The starting design is a nanobody against a bacterial stress-response A/B barrel domain-containing protein.

Target: MVRHVVMWRLKEDAGGKGRKEYAAMLAGELEGLGGLIPGILSIQAGVDHGCPGEGFDLVLVSDFPDWDALEAYQLHPEHERVRALVAGAAASRAVVDYQIS

Starting nanobody: QVQLQESGGGSVQAGGSLRLSCVASGSISSIKSMDWYRQAPGKQRELVAGILSVGFTYYGDFVKGRFTISRDNAKNTVYLQMDSLKPEDTAVYYCAARIQLGKKDPRAYWGHGTQVTVSS

The two are predicted to dock like this:
């Protein structure tokens, strides 16, 4: 079983849409992939509770049976859409992928 | 129910431009996003561009600034302006509308597609 963890810091100028409201919408899009893409064991997204500052704004934690399932997820057209949506709003991104069983 | 009608496809020489249109009808007040996808023969369908009801836009990686999505709210129409067209842009272009985002049953409605052909 493999775990895929991604964190994003959102752009300041996403502010025409409310930065926290936008982060919540993106979290919903990310979690929605669980109903659109087969092979995901679990998927959760969260908006940072803290105030604006030095931290990240949005996190994704997801689990897959193996590395091939993670790759298939990343190549899926529905993932491509959500990736493009988040990338348009993000100032930076950090990723950790690791085996947990 | 949402119905989508694409138009504006056709043939053009490399380096040329086309503008695609997608008109939505039916239960349009529930639409949360409209997207363009494309599919070439033997390839997987891929994102071209999308726009949220709140106005935020996003693009597939291959677009690299050549295409621009826009919306006319009064006409419930989304446009895809395609500039600097290349032969590899040849595909059927599909409009999609999504009536919800996130965890709930996110349903997409699709148009019939419009052919774009770019000759070298």
């Amino acid at each position: 079983m493999v775990r895929h963890v991604v964190m994003w810091r959102l752009k300041e100028d996403a502010g025409g849409k409310g930065r926290k409201e936008y982060a919540a919408m993106l979290a919903g899009e990310l979690e929605g992939l669980g109903g659109l893409i087969p092979g995901i064991l679990s998927i959760q997204a969260g908006v940072d509770h803290g105030c604006p500052g030095e931290g990240f704004d949005l996190v994704l934690v997801s689990d897959f049976p193996d590395w091939d399932a993670l790759e298939a997820y990343q190549l899926h057209p529905e993932h491509e859409r959500v990736r493009a949506l988040v990338a348009g709003a993000a100032a930076s991104r950090a990723v950790v992928d690791y085996q947990i069983s | 129910q949402v119905q989508l009608q694409e138009s504006g496809g056709g043939s053009v020489q490399a380096g040329g431009s086309l503008r695609l249109s997608c008109v939505a009808s039916g239960s349009i007040s529930s639409i949360k996003s409209m997207d363009w996808y494309r599919q070439a023969p033997g390839k997987q369908r891929e994102l071209v561009a999308g726009i949220l009801s709140v106005g935020f836009t996003y693009y597939g990686d291959f677009v690299k600034g050549r295409f621009t999505i826009s919306r006319d709210n009064a006409k419930n129409t989304v446009y895809l302006q395609m500039d600097s067209l290349k032969p590899e842009d040849t595909a059927v272009y599909y409009c999609a509308a999504r009536i919800q985002l996130g965890k709930k049953d996110p349903r997409a409605y699709w148009g019939h597609g419009t052919q774009v052909t770019v000759s070298s």

Numbering runs sequentially along each chain, without an antibody scheme. All structures and binding outcomes here come from prediction rather than measurement.

The nanobody lies across the target's helices. Its Ser33, Asp35, Tyr58 and Arg98 surround target Arg81, with framework residues contacting Pro77, Glu80 and Arg83 nearby. CDR2 covers target Tyr22 and Leu85, while CDR3 reaches Glu29, Glu31 and Leu36. Each mutant is built on the baseline, the best design so far. Mutated residues always belong to the binder, and their contact partners to the target.

## Mutant 1

In CDR2, Leu52 rests against target Leu85, while Gly55 has no steady partner. Are Leu52 to Ile and Gly55 to Ala predicted to improve on the baseline?

No, they are a step backward, with no reliable pose. Earlier branching at 52 or lost glycine flexibility at 55 may disturb the loop.

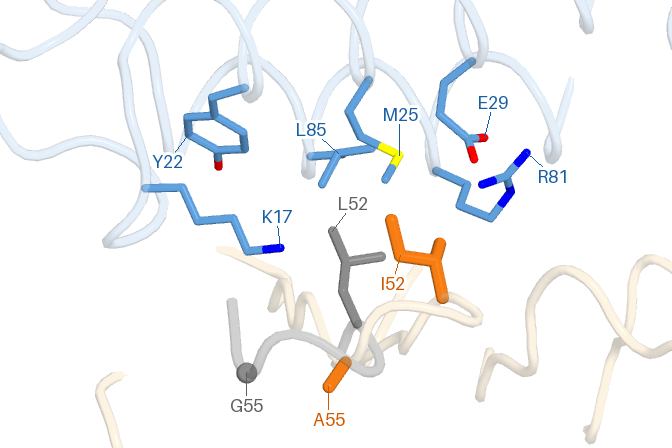
Leu52 to Ile and Gly55 to Ala near target Met25 and Leu85, with old side chains gray, new ones orange and target residues blue. In every panel, a dashed line is a polar contact in that particular model; a bond that most other predictions lack is treated as absent in the text.

## Mutant 2

CDR1's Asp35 salt-bridges target Arg81. CDR2's Tyr58 hydrogen-bonds to that arginine and packs against it, Ala84 and Leu85. Do Asp35 to Ser and Tyr58 to Asp gain or lose predicted affinity?

They lose a great deal, and placement becomes uncertain. Removing both a countercharge and an aromatic cover probably leaves Arg81 poorly held.

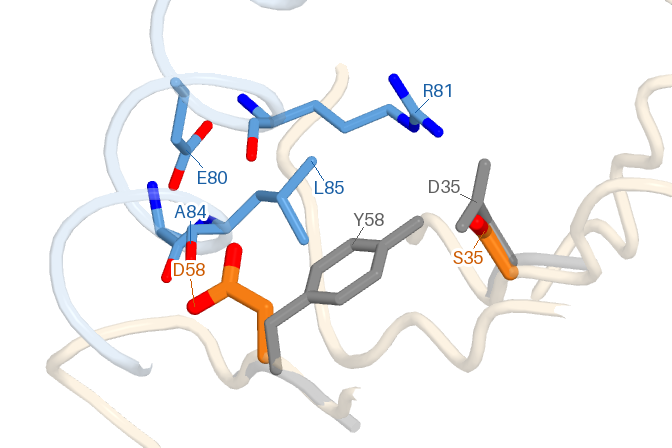
Asp35 to Ser and Tyr58 to Asp, overlaid near target Arg81, Ala84 and Leu85.

## Mutant 3

CDR1's Ser33 hydrogen-bonds to target Arg81, and CDR3's Gly102 grazes Gly28, Glu29 and Gly32. How do Ser33 to Met and Gly102 to Arg affect predicted binding?

Very negatively, leaving no dependable pose. Methionine lacks serine's hydroxyl, and either larger side chain could crowd the target.

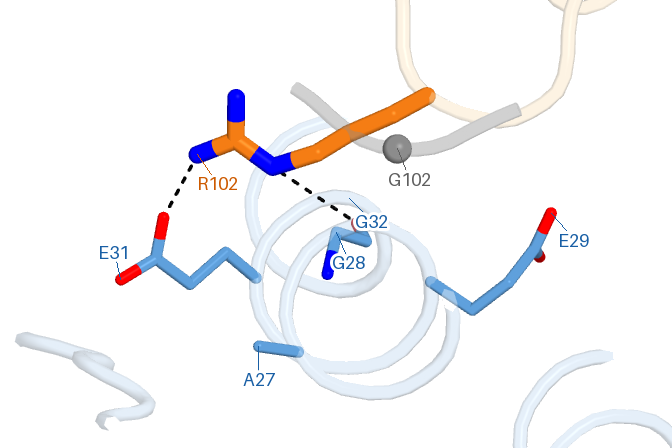
Gly102 to Arg near target Gly28, Glu29 and Gly32.

## Mutant 4

In CDR3, Lys103 salt-bridges target Glu31 and Pro106 contacts Leu36. Are Lys103 to Ser and Pro106 to Val a predicted improvement?

Yes, and this becomes the baseline. Ser103 has no steady partner, but Val106 covers both Gly32 and Leu36. Binder Tyr37 gains a hydrogen bond to Pro77's backbone, while binder Leu101 leaves Glu29. Better seating may outweigh the lost salt bridge.

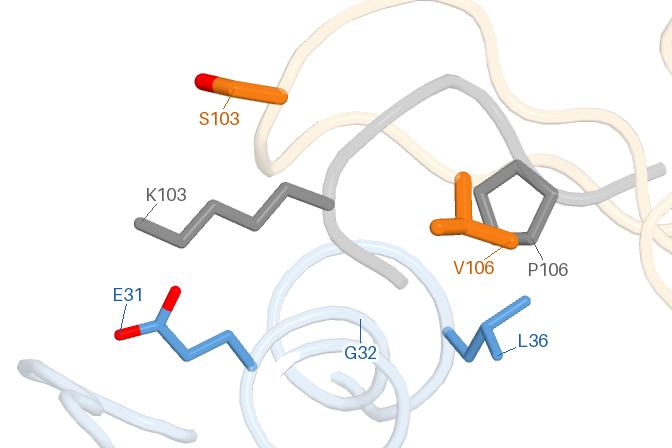
Lys103 to Ser and Pro106 to Val near target Glu31, Gly32 and Leu36.

## Mutant 5

Ser33 now just brushes target Arg81, CDR2's Phe56 contacts Gly15, Tyr22 and Met25, and CDR3's Arg98 salt-bridges Glu78 while lying against Arg81. Do Ser33 to Gln, Phe56 to Met and Arg98 to Glu raise or lower predicted affinity?

They lower it sharply, and the pose is unresolved. Placing a negative charge beside Glu78 is one plausible cause among the three changes.

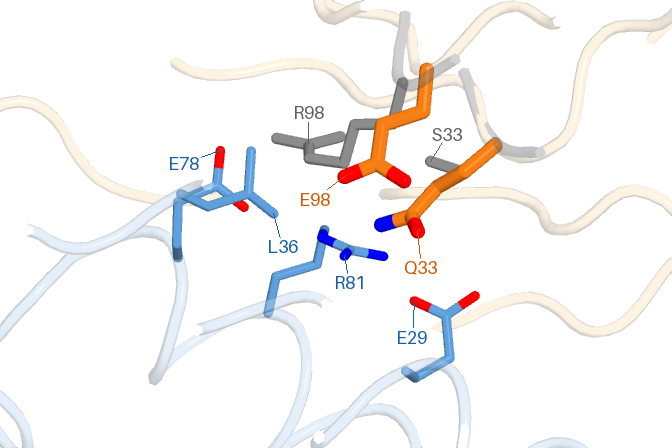
Ser33 to Gln and Arg98 to Glu, overlaid near target Glu78 and Arg81.

## Mutant 6

Phe56 sits against target Gly15, Tyr22 and Met25, and CDR3's Ala108 skims Leu36 and Glu78. What is the predicted effect of Phe56 to Trp and Ala108 to Val?

Positive, so both are carried forward. Trp56 spans Tyr22, Met25, Leu26 and Leu85, and binder Val54 joins in against Met25. Val108 remains peripheral. Wider hydrophobic coverage probably helps, though neither mutation is tested alone.

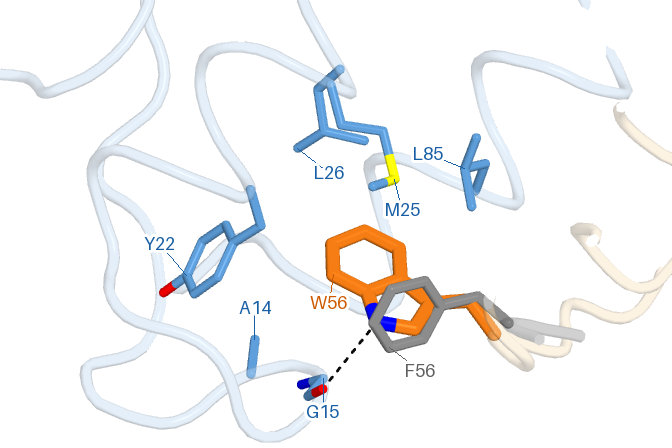
Phe56 to Trp near target Tyr22, Met25, Leu26 and Leu85.

## Mutant 7

Trp56 covers that hydrophobic patch, Tyr58 holds target Arg81, and CDR3's Lys104 grazes Glu31, Gly35 and Ile43. Should Trp56 to Asn, Tyr58 to Trp and Lys104 to Tyr improve predicted binding?

No, they are a large step backward, without a trustworthy pose. Polar asparagine probably suits the patch poorly, and tryptophan at 58 lacks tyrosine's hydroxyl.

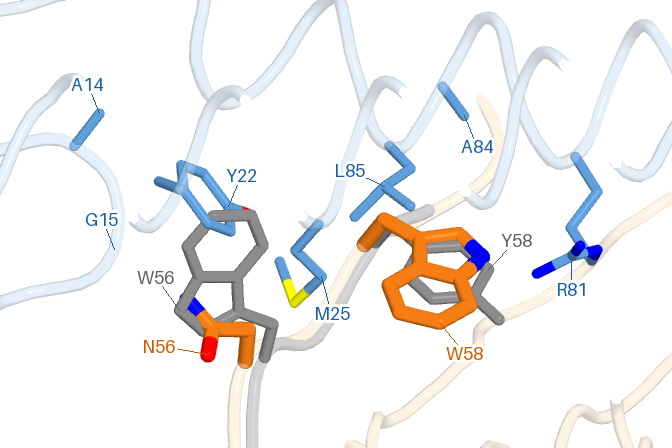
Trp56 to Asn and Tyr58 to Trp near target Tyr22, Met25 and Arg81.

## Mutant 8

Three CDR3 residues make only glancing contact: Gln100 with target Gly28, Ser103 with Glu31 and Gly32, and Val108 with Leu36 and Glu78. Do Gln100 to Arg, Ser103 to Lys and Val108 to Ala gain or lose predicted affinity?

They lose affinity. Arg100 hydrogen-bonds to Gly28's backbone, Lys103 fails to recover its salt bridge, and Ala108 stays marginal. These contacts do not explain the decline.

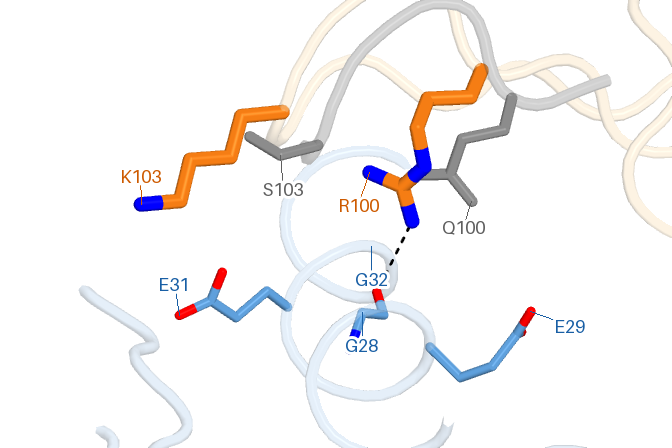
Gln100 to Arg and Ser103 to Lys near target Gly28 and Glu31.

## Mutant 9

Trp56 contacts target Tyr22, Met25, Leu26 and Leu85, while Gln100 brushes Gly28. What do Trp56 to Ile and Gln100 to Arg do to predicted binding?

The effect is strongly negative. Ile56 keeps only Tyr22, and Arg100 has no steady partner. Binder Val54 leaves Met25, and binder Gln44 releases Leu75 and Pro77. Such scattered losses suggest that this combination shifts the whole nanobody.

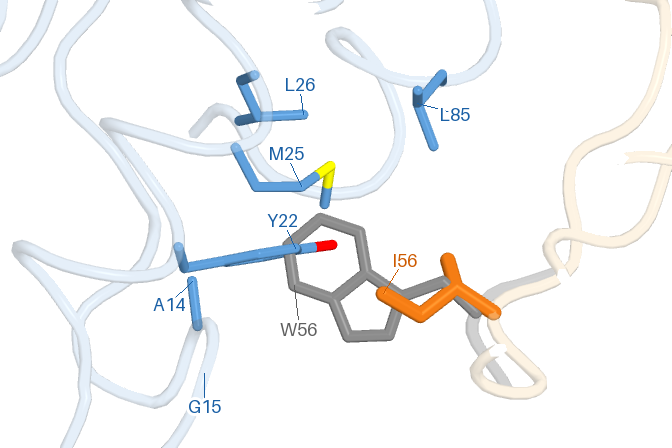
Trp56 to Ile near target Tyr22, Met25, Leu26 and Leu85.

## Mutant 10

Asp35 and Tyr58 both engage target Arg81. Are Asp35 to Glu and Tyr58 to Leu predicted to beat the baseline?

No, they fall far short, and no clear pose emerges. Glutamate keeps the charge but reaches farther, while leucine offers neither ring nor hydroxyl. The site probably needs precise geometry.

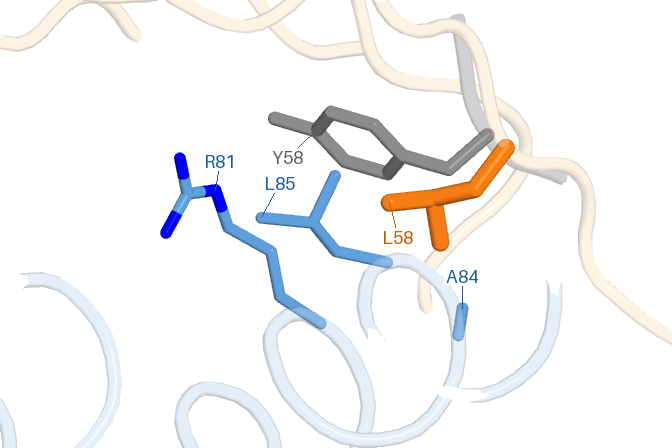
Tyr58 to Leu, overlaid near target Arg81, Ala84 and Leu85.

## Mutant 11

Asp35 pairs with target Arg81, Ser103 skims Glu31 and Gly32, and Val108 grazes Leu36 and Glu78. Does predicted affinity rise or fall with Asp35 to Val, Ser103 to Asp and Val108 to Met?

It falls steeply, and placement is unreliable. Valine cannot form the salt bridge, and Glu31 may repel Asp103.

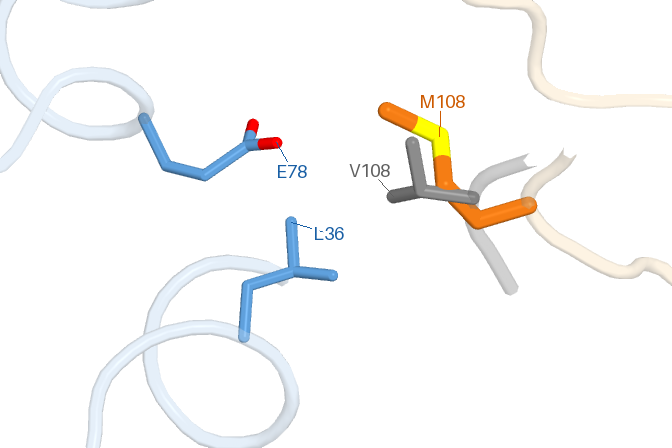
Val108 to Met, overlaid near target Leu36 and Glu78.

## Mutant 12

CDR1's Lys32 has no steady partner, Trp56 covers the target's Tyr22 patch, and Lys104 brushes Glu31, Gly35 and Ile43. What is the predicted effect of Lys32 to Asn, Trp56 to Ile and Lys104 to Thr?

Positive, making this the baseline. Asn32 stays free, Ile56 contacts Gly15, Tyr22 and Met25, and binder Val54 reaches Lys17. Thr104 rests on Gly34 and forms a backbone-to-backbone hydrogen bond with Gly35. Binder Ser103 does likewise with Gly32, and binder Gln100 bonds to Gly28's backbone.

Ile56 also appeared in mutant 9, so context matters. The gain probably comes from CDR3 settling against the glycine-rich helix, whose backbone is easily approached.

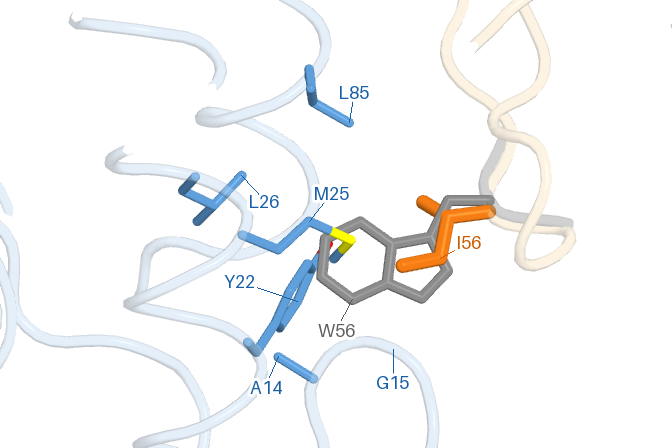
Trp56 to Ile near target Gly15, Tyr22 and Met25.

## Mutant 13

In CDR3, Gln100 hydrogen-bonds to target Gly28's backbone, and Asp105 has no steady contact. Are Gln100 to Arg and Asp105 to Asn a predicted improvement?

No, they are roughly equal, and the baseline stays. Arg100 lies against Gly28 and salt-bridges Glu31, which also gains a hydrogen bond from binder Ser103. Asn105 remains free. The new interactions may merely offset the lost backbone bond.

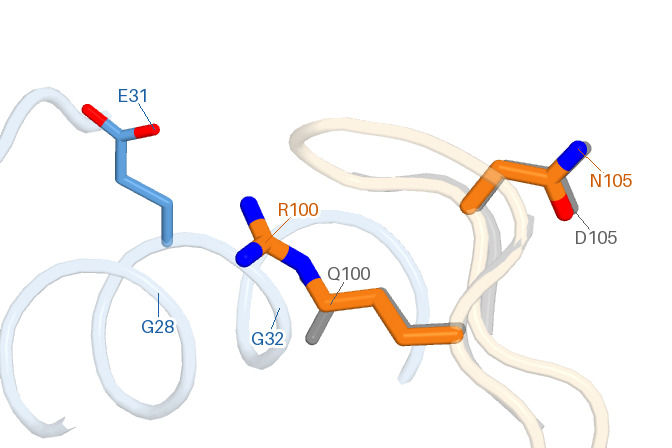
Gln100 to Arg and Asp105 to Asn near target Gly28 and Glu31.

## Mutant 14

Ser33 hydrogen-bonds to target Arg81, and Leu52 contacts Met25 and Leu85. Do Ser33 to Pro and Leu52 to Pro gain or lose predicted affinity?

They lose heavily. Pro33 only grazes Glu29 and Arg81, Pro52 has no steady contact, and binder Gln44 leaves Leu75 and Pro77. Besides removing side-chain contacts, the prolines may distort the backbone.

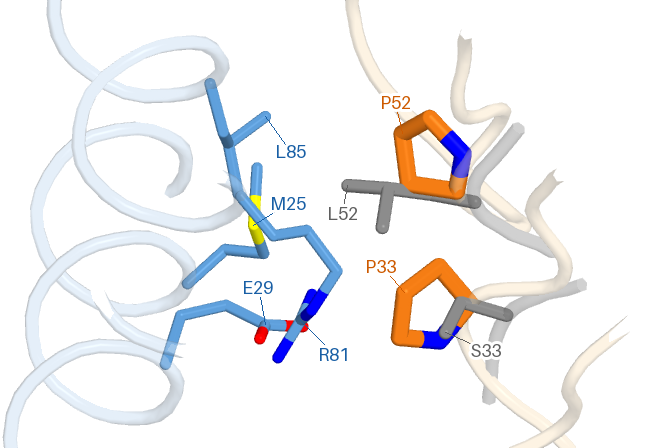
Ser33 to Pro and Leu52 to Pro near target Met25, Arg81 and Leu85.

## Mutant 15

Thr104 contacts target Gly34 and Gly35, while Val108 skims Leu36 and Glu78. How do Thr104 to Ser and Val108 to Phe affect predicted binding?

Very negatively, with no convincing pose. Serine gives up a methyl group that may aid packing, and phenylalanine may be too bulky at 108.

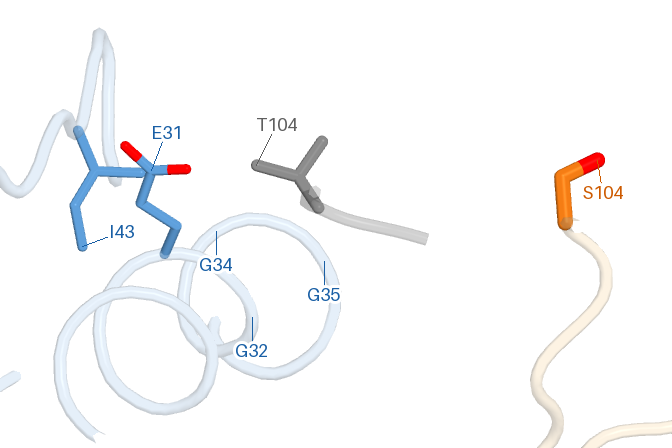
Thr104 to Ser, overlaid near target Gly34 and Gly35.

## Mutant 16

Ser33 hydrogen-bonds to target Arg81, and CDR2's Tyr59 brushes Ala84. Are Ser33 to Asp and Tyr59 to Glu predicted to improve on the baseline?

No, they are a major setback. Asp33 salt-bridges Arg81 but sits near negatively charged Glu29, and Glu59 still only brushes Ala84. Binder Asp35 loses its own bridge, and binder Gln44 releases Leu75 and Pro77. The added acid seems to compete with Asp35 for Arg81.

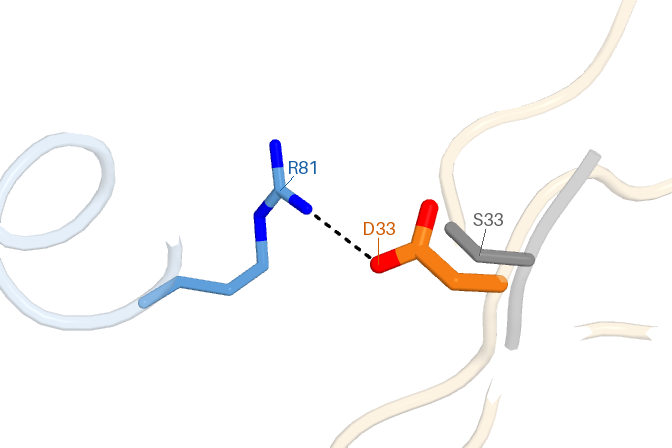
Ser33 to Asp beside target Arg81.

## Mutant 17

Arg98 salt-bridges target Glu78 and lies against Arg81 despite their like charges, while Val108 grazes Leu36 and Glu78. Do Arg98 to Ser and Val108 to Ile raise or lower predicted affinity?

They lower it greatly. Ser98 hydrogen-bonds to Glu29 and Ile108 contacts Arg81, but binder Thr104 loses its packing on Gly34. The Glu78 bridge probably matters more than relieving the repulsion.

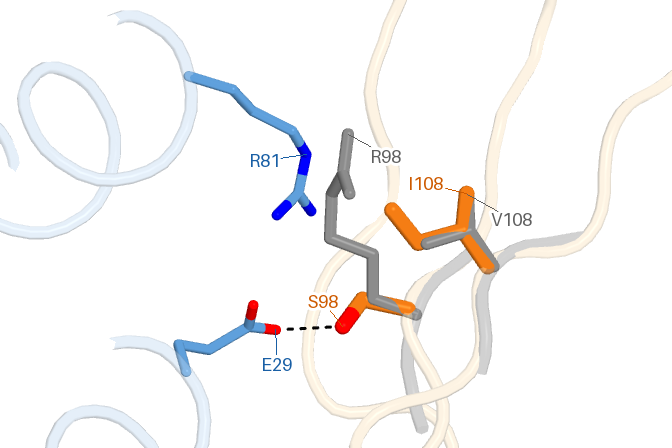
Arg98 to Ser and Val108 to Ile near target Glu29 and Arg81, with the earlier binder overlaid on the new pose.

## What the target favors

The best design is mutant 12, predicted to bind far better than the start and with a confidently modelled interface. It carries Asn32, Ile56, Ser103, Thr104, Val106 and Val108.

Final nanobody: QVQLQESGGGSVQAGGSLRLSCVASGSISSINSMDWYRQAPGKQRELVAGILSVGITYYGDFVKGRFTISRDNAKNTVYLQMDSLKPEDTAVYYCAARIQLGSTDVRVYWGHGTQVTVSS

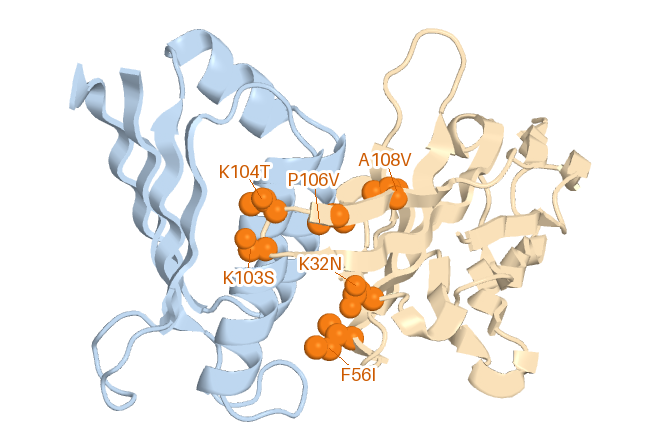
The final complex, with the target pale blue, the binder pale orange and side chains that differ from the start as orange spheres.

Mutations always came in groups, so individual preferences are inferred. Around target Arg81, the predictions favor a small hydroxyl at binder position 33, aspartate at 35, tyrosine at 58, and arginine at 98 to reach Glu78. Every mutant altering any of these scored far worse. The binder's framework supports this center through Tyr37, Gln44, Leu47 and Asp61, along target Leu75 to Arg83.

The target's Tyr22, Met25 and Leu85 patch favors Leu52 and a hydrophobic residue at 56, with tryptophan or isoleucine working depending on context. Its glycine-rich helix favors close backbone hydrogen bonds and compact CDR3 side chains, namely Ser103, Thr104 and Val106. Added salt bridges bring no dependable gain. The predictions argue against extra acids near target Glu29, Glu31 or Glu78, prolines at binder positions 33 and 52, and anything larger than valine at 108.